Interviewer: The target is antibiotic biosynthesis monooxygenase from Pseudomonadota, and the binder is a nanobody.

Target sequence: MNEAMEITTFQLAKGITMKGFIAANTDVDEWLKKQPGFILRCICKGRDGRIIDMLLWRSAREGQRAASSIMTELSESPVHAAIDRSTVDWSIRTLWHRIDGSMT

Starting nanobody, numbered sequentially along the chain: QVQLVESGGGLVQPGGSLRLSCAASGSLDGFAFVGWYRQAPGEQRESVASMAIGGGAFYADSVKGRFTISRDNAKNTVALQMNSLKPEDTAVYYCHALQLKDGEQHNYWGQGTQVTVSS

Modelled complex:
């Protein structure tokens, strides 16, 4: 019922560029499109070089389930080599407000 | 709460081997990654090896082919086999586990074990 936002921030692993990181997500992107409740994903980079990875889910439960499932279903994904896991800050929060933008 | 306890560090000659072990005090259910970091004096802590809970293993370029991470689910342990050790491998080695549960992340670190590679 309540949609949820998943926010992850982290540093890239040593030697990984932004383009390399995006390329490492090809399998993750296709996998996400098949996950129940997945709505959208946006990735940007802060001025300090940390990645901000933001997903929207139809529910927090679906987001949590996907976060758990990816570690077994895509355990070999190159995305895992691209992330410095000690720097990860991850959360899922239910939305209080959402509006959608204008048509293109 | 999960506690991590490392063992297996010590002094070894160049070219030698050591096996580090990390025992977890509780279930690793709901964890995303386990692995090993190291820190030499005056340097930043760096990832050495990590393993997704589903089995995928990842290594720093400097240790590929020499180090092997493995996991024994029945014993809740993670091991790092270190072969062909070099003086540059001298550091404090830390066990790390990342948990993503109930919309919150948790990091668990061991106390560290010293590895010294010296003639």
């Amino acid at each position: 019922m309540n949609e949820a936002m998943e926010i992850t921030t982290f540093q890239l692993a040593k030697g990984i560029t932004m383009k390399g990181f995006i390329a490492a997500n090809t399998d993750v992107d296709e996998w996400l499109k098949k996950q129940p409740g997945f709505i959208l994903r946006c990735i940007c980079k802060g001025r300090d070089g940390r990645i901000i990875d933001m997903l929207l889910w139809r529910s927090a439960r679906e987001g949590q389930r996907a976060a758990s499932s990816i570690m077994t279903e895509l355990s070999e994904s190159p995305v895992h080599a691209a992330i410095d896991r000690s720097t990860v800050d991850w959360s899922i929060r239910t939305l209080w407000h959402r509006i959608d933008g204008s048509m293109t | 709460q999960v506690q991590l306890v490392e063992s297996g560090g010590g002094l070894v000659q160049p070219g030698g081997s050591l096996r580090l072990s990390c025992a977890a005090s509780g279930s690793l259910d709901g964890f995303a990654f386990v692995g090993w970091y190291r820190q030499a004096p005056g340097e930043q802590r760096e990832s050495v090896a990590s393993m997704a809970i589903g089995g995928g293993a990842f290594y720093a370029d400097s240790v590929k082919g020499r180090f092997t991470i493995s996991r024994d689910n029945a014993k809740n342990t993670v091991a790092l086999q270190m072969n062909s050790l070099k003086p540059e491998d001298t550091a404090v080695y830390y066990c790390h586990a990342l948990q993503l549960k109930d919309g919150e992340q948790h990091n668990y670190w061991g106390q560290g074990t010293q590895v010294t590679v010296s003639s």

Nothing here is measured: the structures and every effect on binding are a model's predictions. Trial 1 combines G54->A and Q105->S, with the starting design as the reference. What do the old residues touch?

Designer: G54, in the second CDR loop, shares a backbone-to-backbone hydrogen bond with the target's M71. Q105, in the third, lies against the target's D89 and W90. The pair is predicted to be harmless, level with the reference, which stays as it is. A54 loses the M71 bond and touches the target's T72 instead. S105 keeps contact with W90 and gains hydrogen bonds to its backbone, one from the side chain and one from its own backbone. Those gains may offset the loss in the second loop, but the trial can't separate the two.

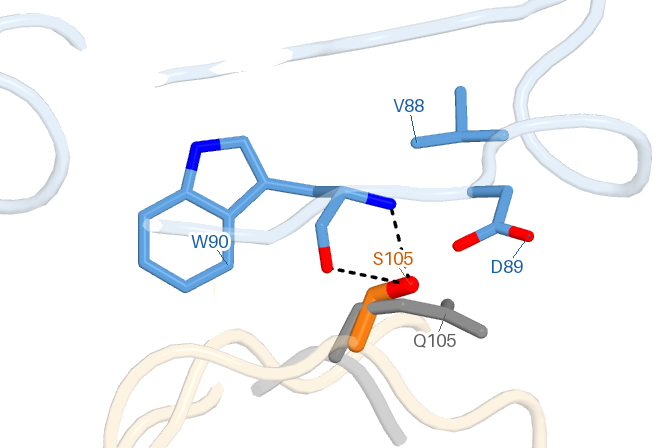
Q105->S beside the target's V88, D89 and W90, with the old side chain in gray, the new one in orange and the target's residues in blue. Dashes in these pictures mark polar contacts in a single prediction; the discussion ignores those that don't recur across predictions.

Interviewer: Trial 2 pairs S50->R with G54->S.

Designer: S50 hydrogen-bonds to the target's R85, and G54 holds its backbone bond to M71. The double substitution is predicted to be strongly harmful, so the reference is kept. The model finds no placement it trusts, which leaves no new contacts to read. One plausible factor is charge: R50 would bring a second positive group close to R85. The share due to S54 is unknown.

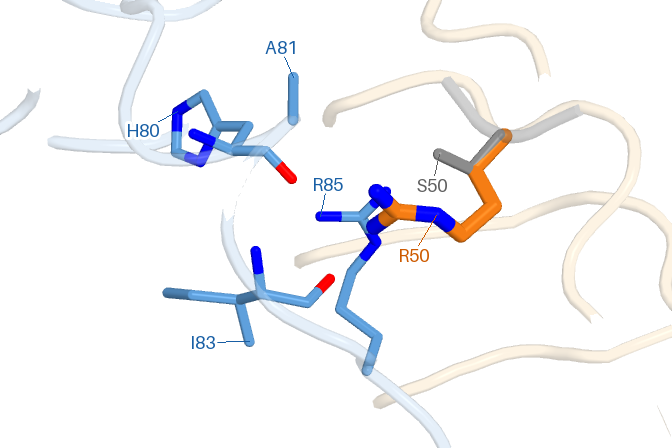
S50->R, laid onto the earlier design's pose, near the target's H80, A81, I83 and R85.

Interviewer: Trial 3 is a single substitution, G55->T, also in the second loop.

Designer: G55 has only slight contact with the target's S75 and E76. Even so, T55 scores far below the reference, which doesn't change. The predicted complex is too uncertain to show where T55 goes. The likely problem is bulk, since glycine has no side chain and threonine adds a branched one close to the target's surface.

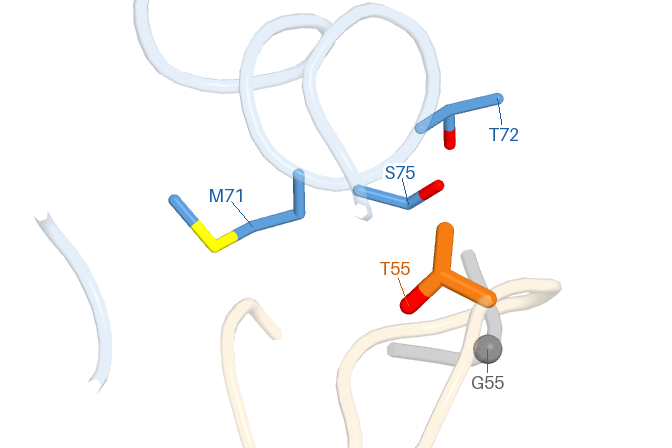
G55->T near the target's M71, T72 and S75.

Interviewer: Trial 4 is F58->L. What does the phenylalanine do?

Designer: It sits at the end of the second loop and covers the target's E76, H80 and A81. Replacing it is predicted to be very harmful, and F58 stays. L58 still reaches H80 and A81 but loses E76. Elsewhere, Y37 drops its hydrogen bond to the target's D84, and L98 leaves R85. Leucine is smaller and lacks the aromatic ring, so it probably covers this patch less well.

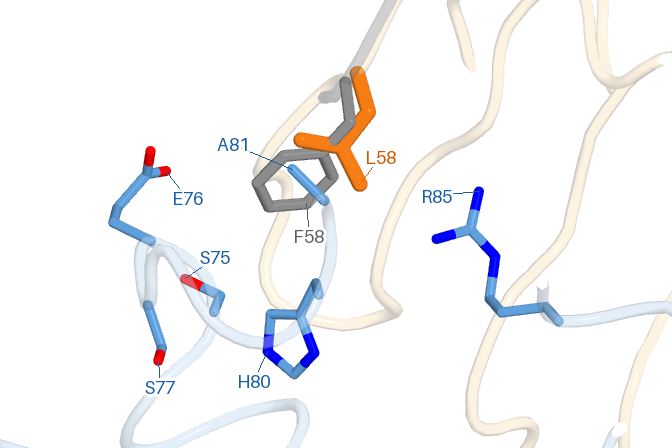
F58->L near the target's S75, E76, S77, H80, A81 and R85.

Interviewer: Trial 5 returns to the third loop with Q105->F. Q105 touches D89 and W90, so could a ring stack on that tryptophan?

Designer: The prediction doesn't support it. F105 scores far below the reference, which carries on with Q105, and the model can't place the variant with confidence. Phenylalanine is bulky and can't hydrogen-bond through its side chain, which may suit this polar edge poorly.

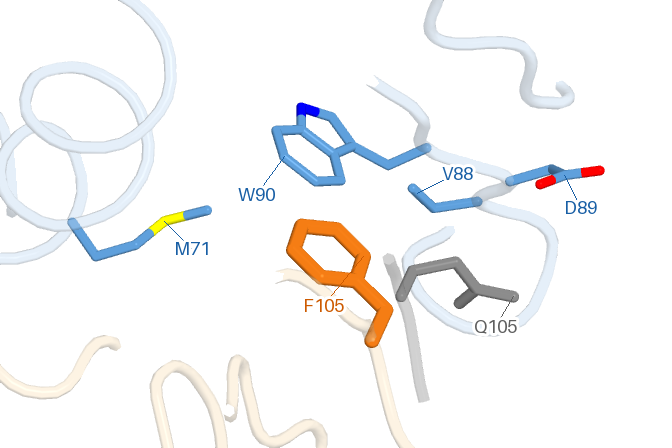
Q105->F near the target's M71, V88, D89 and W90.

Interviewer: Trial 6 is L100->I, a swap between two nonpolar side chains of equal size.

Designer: L100 rests on the target's W90, and its backbone hydrogen-bonds to Q64. Mild as the swap looks, it is predicted to be severely harmful, and L100 remains. No reliable arrangement emerges for I100. Size and polarity hardly change, so the contacts don't explain the drop.

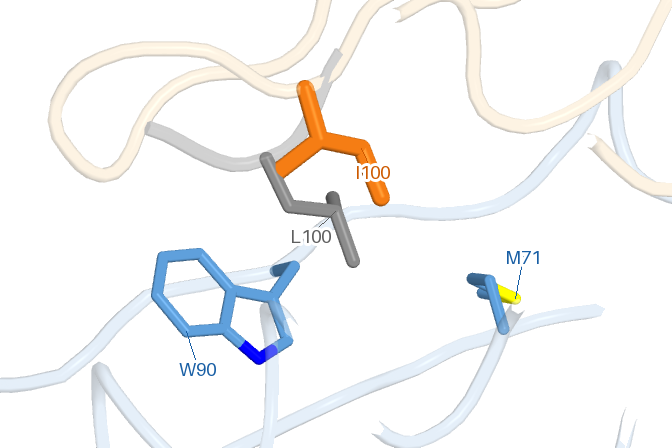
L100->I near the target's M71 and W90.

Interviewer: Trial 7 tests S50->V on its own.

Designer: This is the serine that hydrogen-bonds to the target's R85. V50 falls far below the reference in the predictions, so S50 is retained. The modelled interface is again too uncertain to read. Valine's side chain can't hydrogen-bond, so it would leave the charged R85 without that partner, a likely part of the cost.

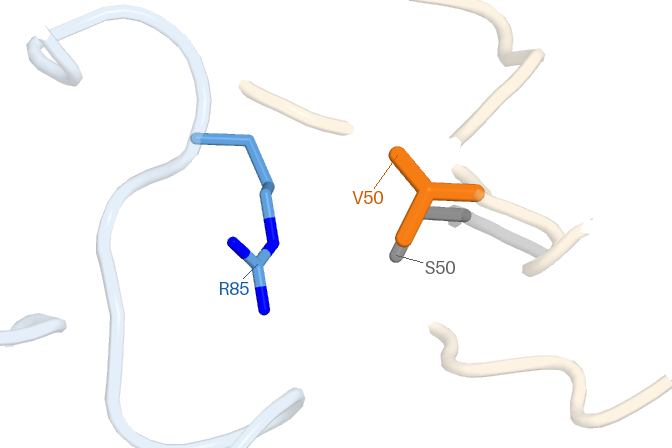
S50->V near the target's R85.

Interviewer: Trial 8 is A52->G, which removes a single methyl group.

Designer: That methyl belongs to a residue lying against the target's S75. Its removal is predicted to be strongly harmful, and the reference keeps A52. The model commits to no pose for G52. Glycine offers no side chain to touch S75 and makes the loop more flexible, and either could contribute.

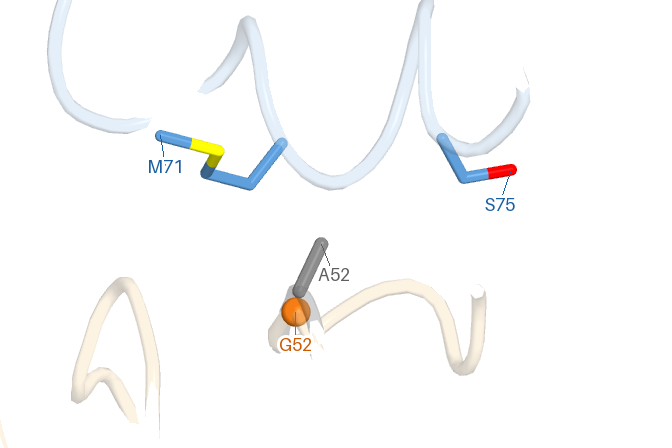
A52->G near the target's M71 and S75.

Interviewer: Trial 9 changes two glycines in the second loop, G54->K and G56->N.

Designer: G54 makes the backbone bond to M71, while G56 only grazes the target's S75 and E76. Together the substitutions score far below the reference, which is unchanged. The variant's position on the target is unclear. Both add side chains where there were none, so crowding is a reasonable guess, though the trial doesn't show which one matters more.

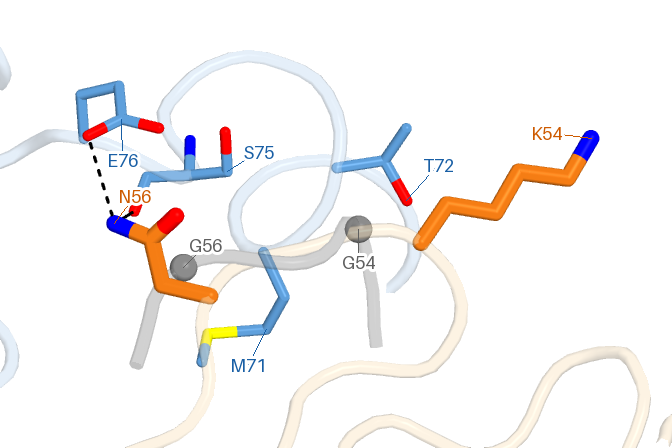
G54->K and G56->N near the target's M71, T72, S75 and E76.

Interviewer: Trial 10 moves to the third loop, with L98->A and L100->Y.

Designer: L98 packs against the target's R85. L100 covers W90 and has its backbone bond to Q64. The combination is predicted to be very harmful, and both leucines stay. No trustworthy contacts come out of the model. A98 would offer less surface to R85 and Y100 would need more room, but the blame can't be divided between them.

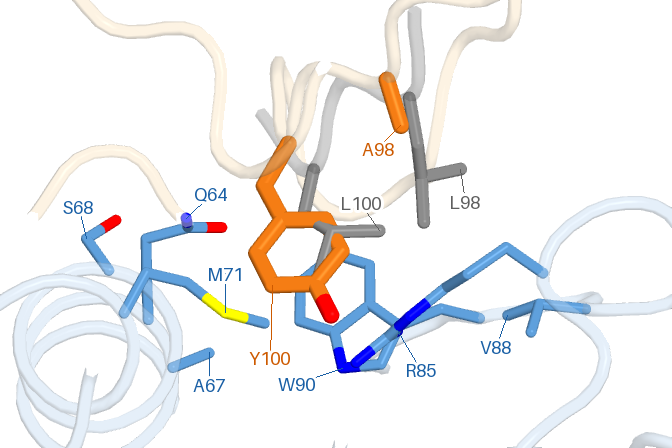
L98->A and L100->Y near the target's Q64, A67, S68, M71, R85, V88 and W90.

Interviewer: Trial 11 joins G54->T with G103->S, one glycine from each of two loops.

Designer: G54 is bonded to M71. G103 is held entirely through its backbone, which hydrogen-bonds to the target's Q64, I92 and R93. The pair lands far below the reference, so neither substitution is adopted. The model gives no dependable pose. Added side chains may disturb these close backbone contacts, but nothing here isolates either change.

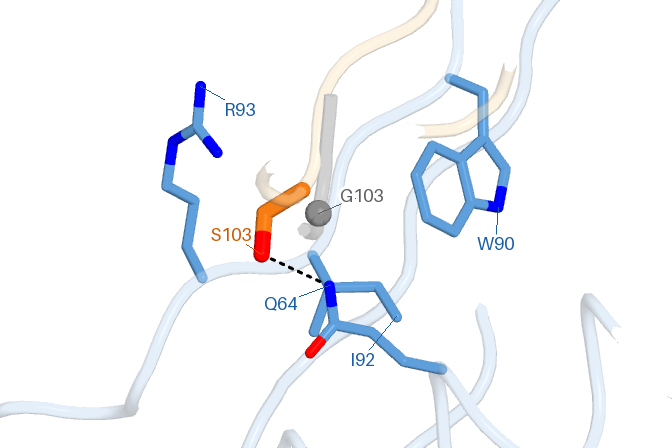
G103->S near the target's Q64, W90, I92 and R93.

Interviewer: Trial 12 is G56->D alone.

Designer: G56 lies at the margin, with light contact to S75 and E76. D56 is predicted to be strongly harmful, and the glycine is kept. Its contacts can't be read with any confidence. Aspartate would place a negative charge near the target's negative E76, so repulsion is a likely contributor.

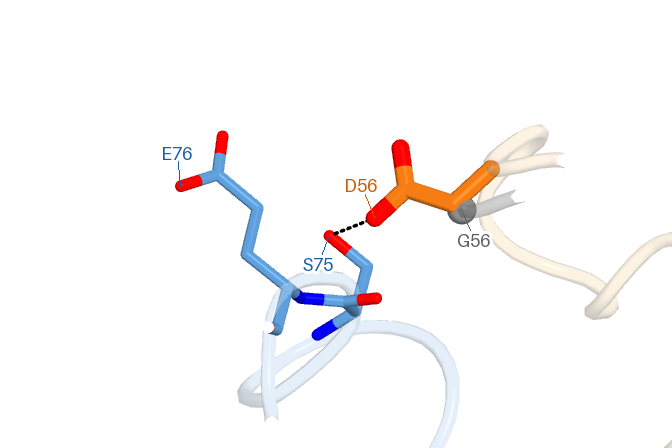
G56->D near the target's S75 and E76.

Interviewer: Trial 13 goes back to position 100 with L100->V.

Designer: The leucine still rests on W90, with its backbone bonded to Q64. V100 scores far below the reference, and L100 holds its place. As with isoleucine, the model settles on no clear pose. Valine is nonpolar too, though smaller, and the contacts give no firm reason for so large a drop.

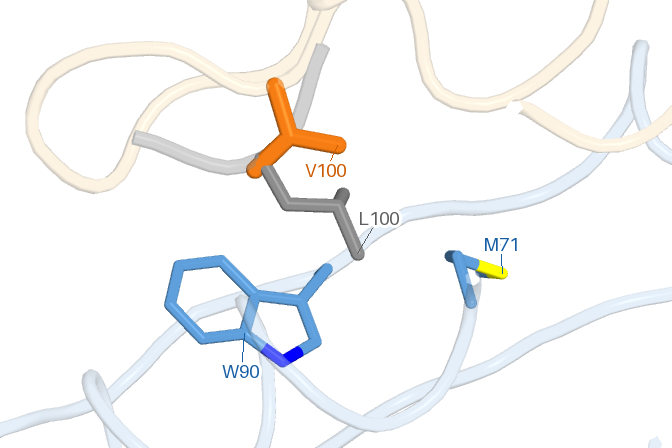
L100->V near the target's M71 and W90.

Interviewer: Trial 14 combines D102->G with Q105->S.

Designer: D102 makes a backbone hydrogen bond to the target's Q64, and Q105 touches D89 and W90. This pair is predicted to be helpful. It scores above the reference and becomes the new one. G102 has no steady contact, while S105 forms the two hydrogen bonds to W90's backbone seen in trial 1. H96 now meets S86, L98 shifts from R85 to V88, and E104 packs on R93. In exchange, S50 loses its bond to R85 and L100 its bond to Q64. The new bonds at W90 may help, but the pair can't be credited to one substitution.

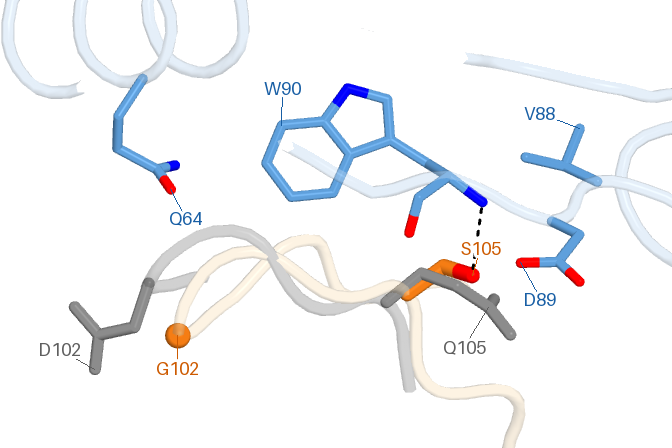
D102->G and Q105->S near the target's Q64, V88, D89 and W90.

Interviewer: Trial 15 builds on that reference with L100->T and G103->L.

Designer: L100 now touches only W90, and G103's backbone bonds to I92 and R93. The double substitution is predicted to be harmless, about equal to the reference, which isn't replaced. T100 still packs on W90, L103 keeps both backbone bonds, and G102's backbone picks up one to Q64. The bonds at 103 come from the backbone, which probably explains why they survive a new side chain.

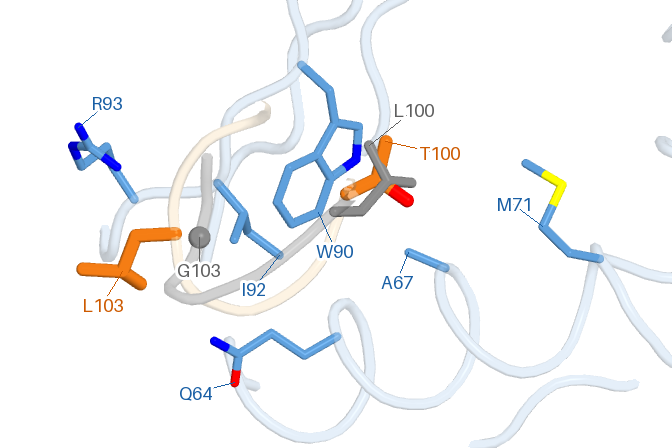
L100->T and G103->L near the target's Q64, A67, M71, W90, I92 and R93.

Interviewer: Trial 16 is G103->S with S105->R.

Designer: G103 has its backbone bonds to I92 and R93. S105 packs on W90 and bonds to that residue's backbone. The predictions put this pair far below the reference, so both residues stay. The variant has no clear modelled pose. Arginine is much larger than serine and may not fit so close to W90, though S103 could also contribute.

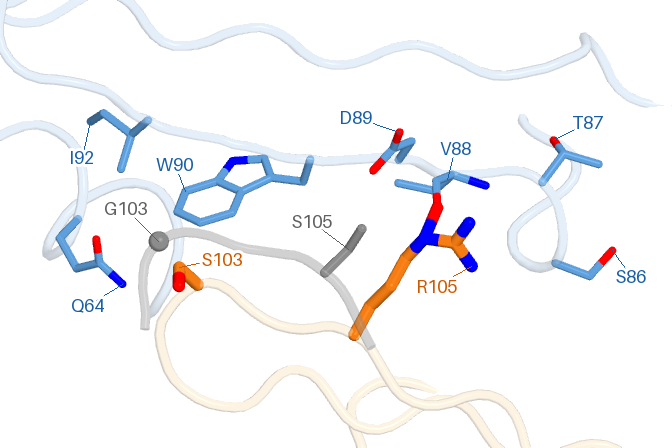
G103->S and S105->R near the target's Q64, S86, T87, V88, D89, W90 and I92.

Interviewer: Trial 17 brings in two acids, S105->E and N107->D.

Designer: S105 is the residue bonded to W90's backbone, while N107 just brushes the target's R85, S86 and V88. Together they are predicted to be severely harmful, and the reference stands. The model can't say with confidence where they sit. E105 would put a negative charge near the target's D89, a plausible source of repulsion. The effect of D107 alone is unknown.

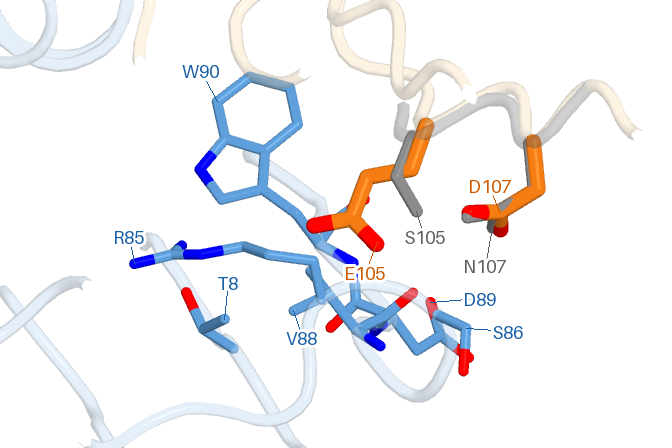
S105->E and N107->D, laid onto the earlier design's pose, near the target's T8, R85, S86, V88, D89 and W90.

Interviewer: Trial 18 turns to the first CDR loop, with F33->W.

Designer: F33 packs against the target's M71, H80 and R85. W33 is predicted to be helpful, and it takes over as the reference. It touches the same three residues, so the list of contacts doesn't account for the gain. Tryptophan's larger aromatic surface may simply cover them better.

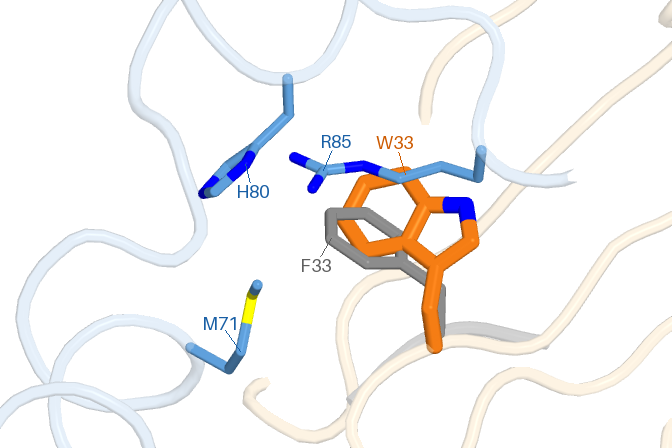
F33->W near the target's M71, H80 and R85.

Interviewer: Trial 19 tests G54->A by itself on this reference.

Designer: G54 still has its backbone bond to M71. Here A54 is predicted to be harmful, a clear step down though not a collapse, and the glycine stays. A54 touches T72 but loses the M71 bond, while A52 lets go of S75 and F58 of E76. Losing that bond probably matters. In trial 1 the same substitution came with Q105->S in a different background, so the two results needn't conflict.

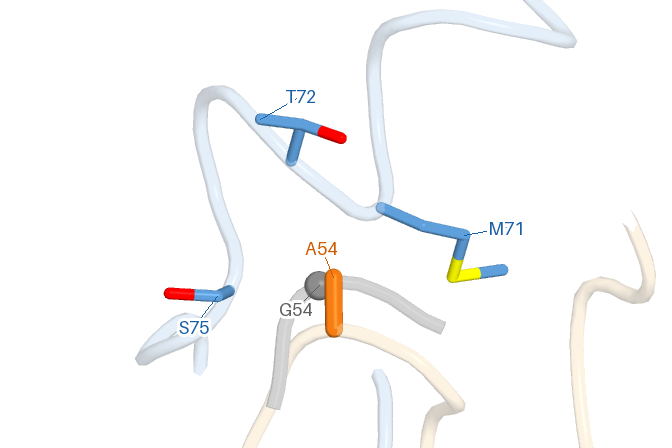
G54->A near the target's M71, T72 and S75.

Interviewer: Which design comes out on top?

Designer: The one from trial 18, predicted to bind better than the start. It carries three substitutions: F33->W, D102->G and Q105->S.

Final design: QVQLVESGGGLVQPGGSLRLSCAASGSLDGFAWVGWYRQAPGEQRESVASMAIGGGAFYADSVKGRFTISRDNAKNTVALQMNSLKPEDTAVYYCHALQLKGGESHNYWGQGTQVTVSS

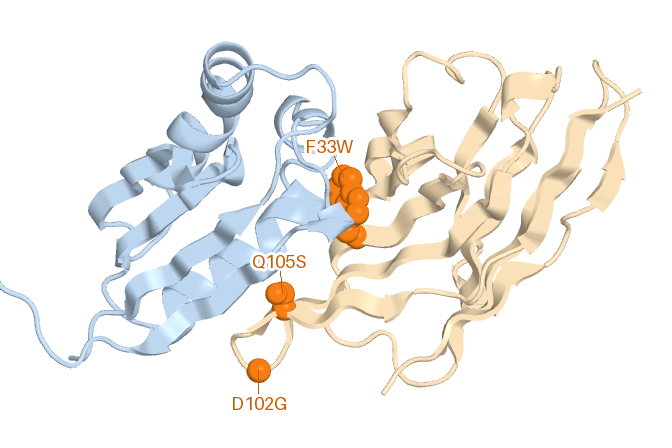
The whole final complex, with the target in pale blue, the binder in pale orange and the side chains that differ from the start as orange spheres.

Interviewer: What does this target want from a binder?

Designer: The predictions favor broad aromatic side chains over the helical patch around M71, H80 and R85. Tryptophan is favored at 33, and phenylalanine at 58 is preferred to leucine.

The second loop should stay small. Glycine is the safest choice at 54, where its backbone bonds to M71, and it is also favored at 55 and 56. Alanine at 52 does better than glycine. Serine at 50 is preferred to valine, although its bond to R85 is absent from the final model, so that bond can't be the whole story.

Along the strand at W90, I92 and R93, the third loop holds on largely through its backbone. Position 105 favors a small polar residue such as serine. Phenylalanine there is predicted to be harmful, and so are arginine and glutamate, though each of those was tried only with a partner. Glycine at 102 arrives in a helpful pair, so its own value is open.

Position 100 is harder to sum up. Isoleucine and valine fail in the original background, yet threonine passes in the later one alongside G103->L. Position 103 accepts leucine in that pair, while serine appears only in harmful ones. E104 was never varied, but its salt bridge to R93 is a sensible contact to keep.

What to avoid, then, is bulk in the tight second loop, negative charge near E76 or D89, and positive charge near R85. The charge warnings are inferences, and only G56->D tests one in isolation.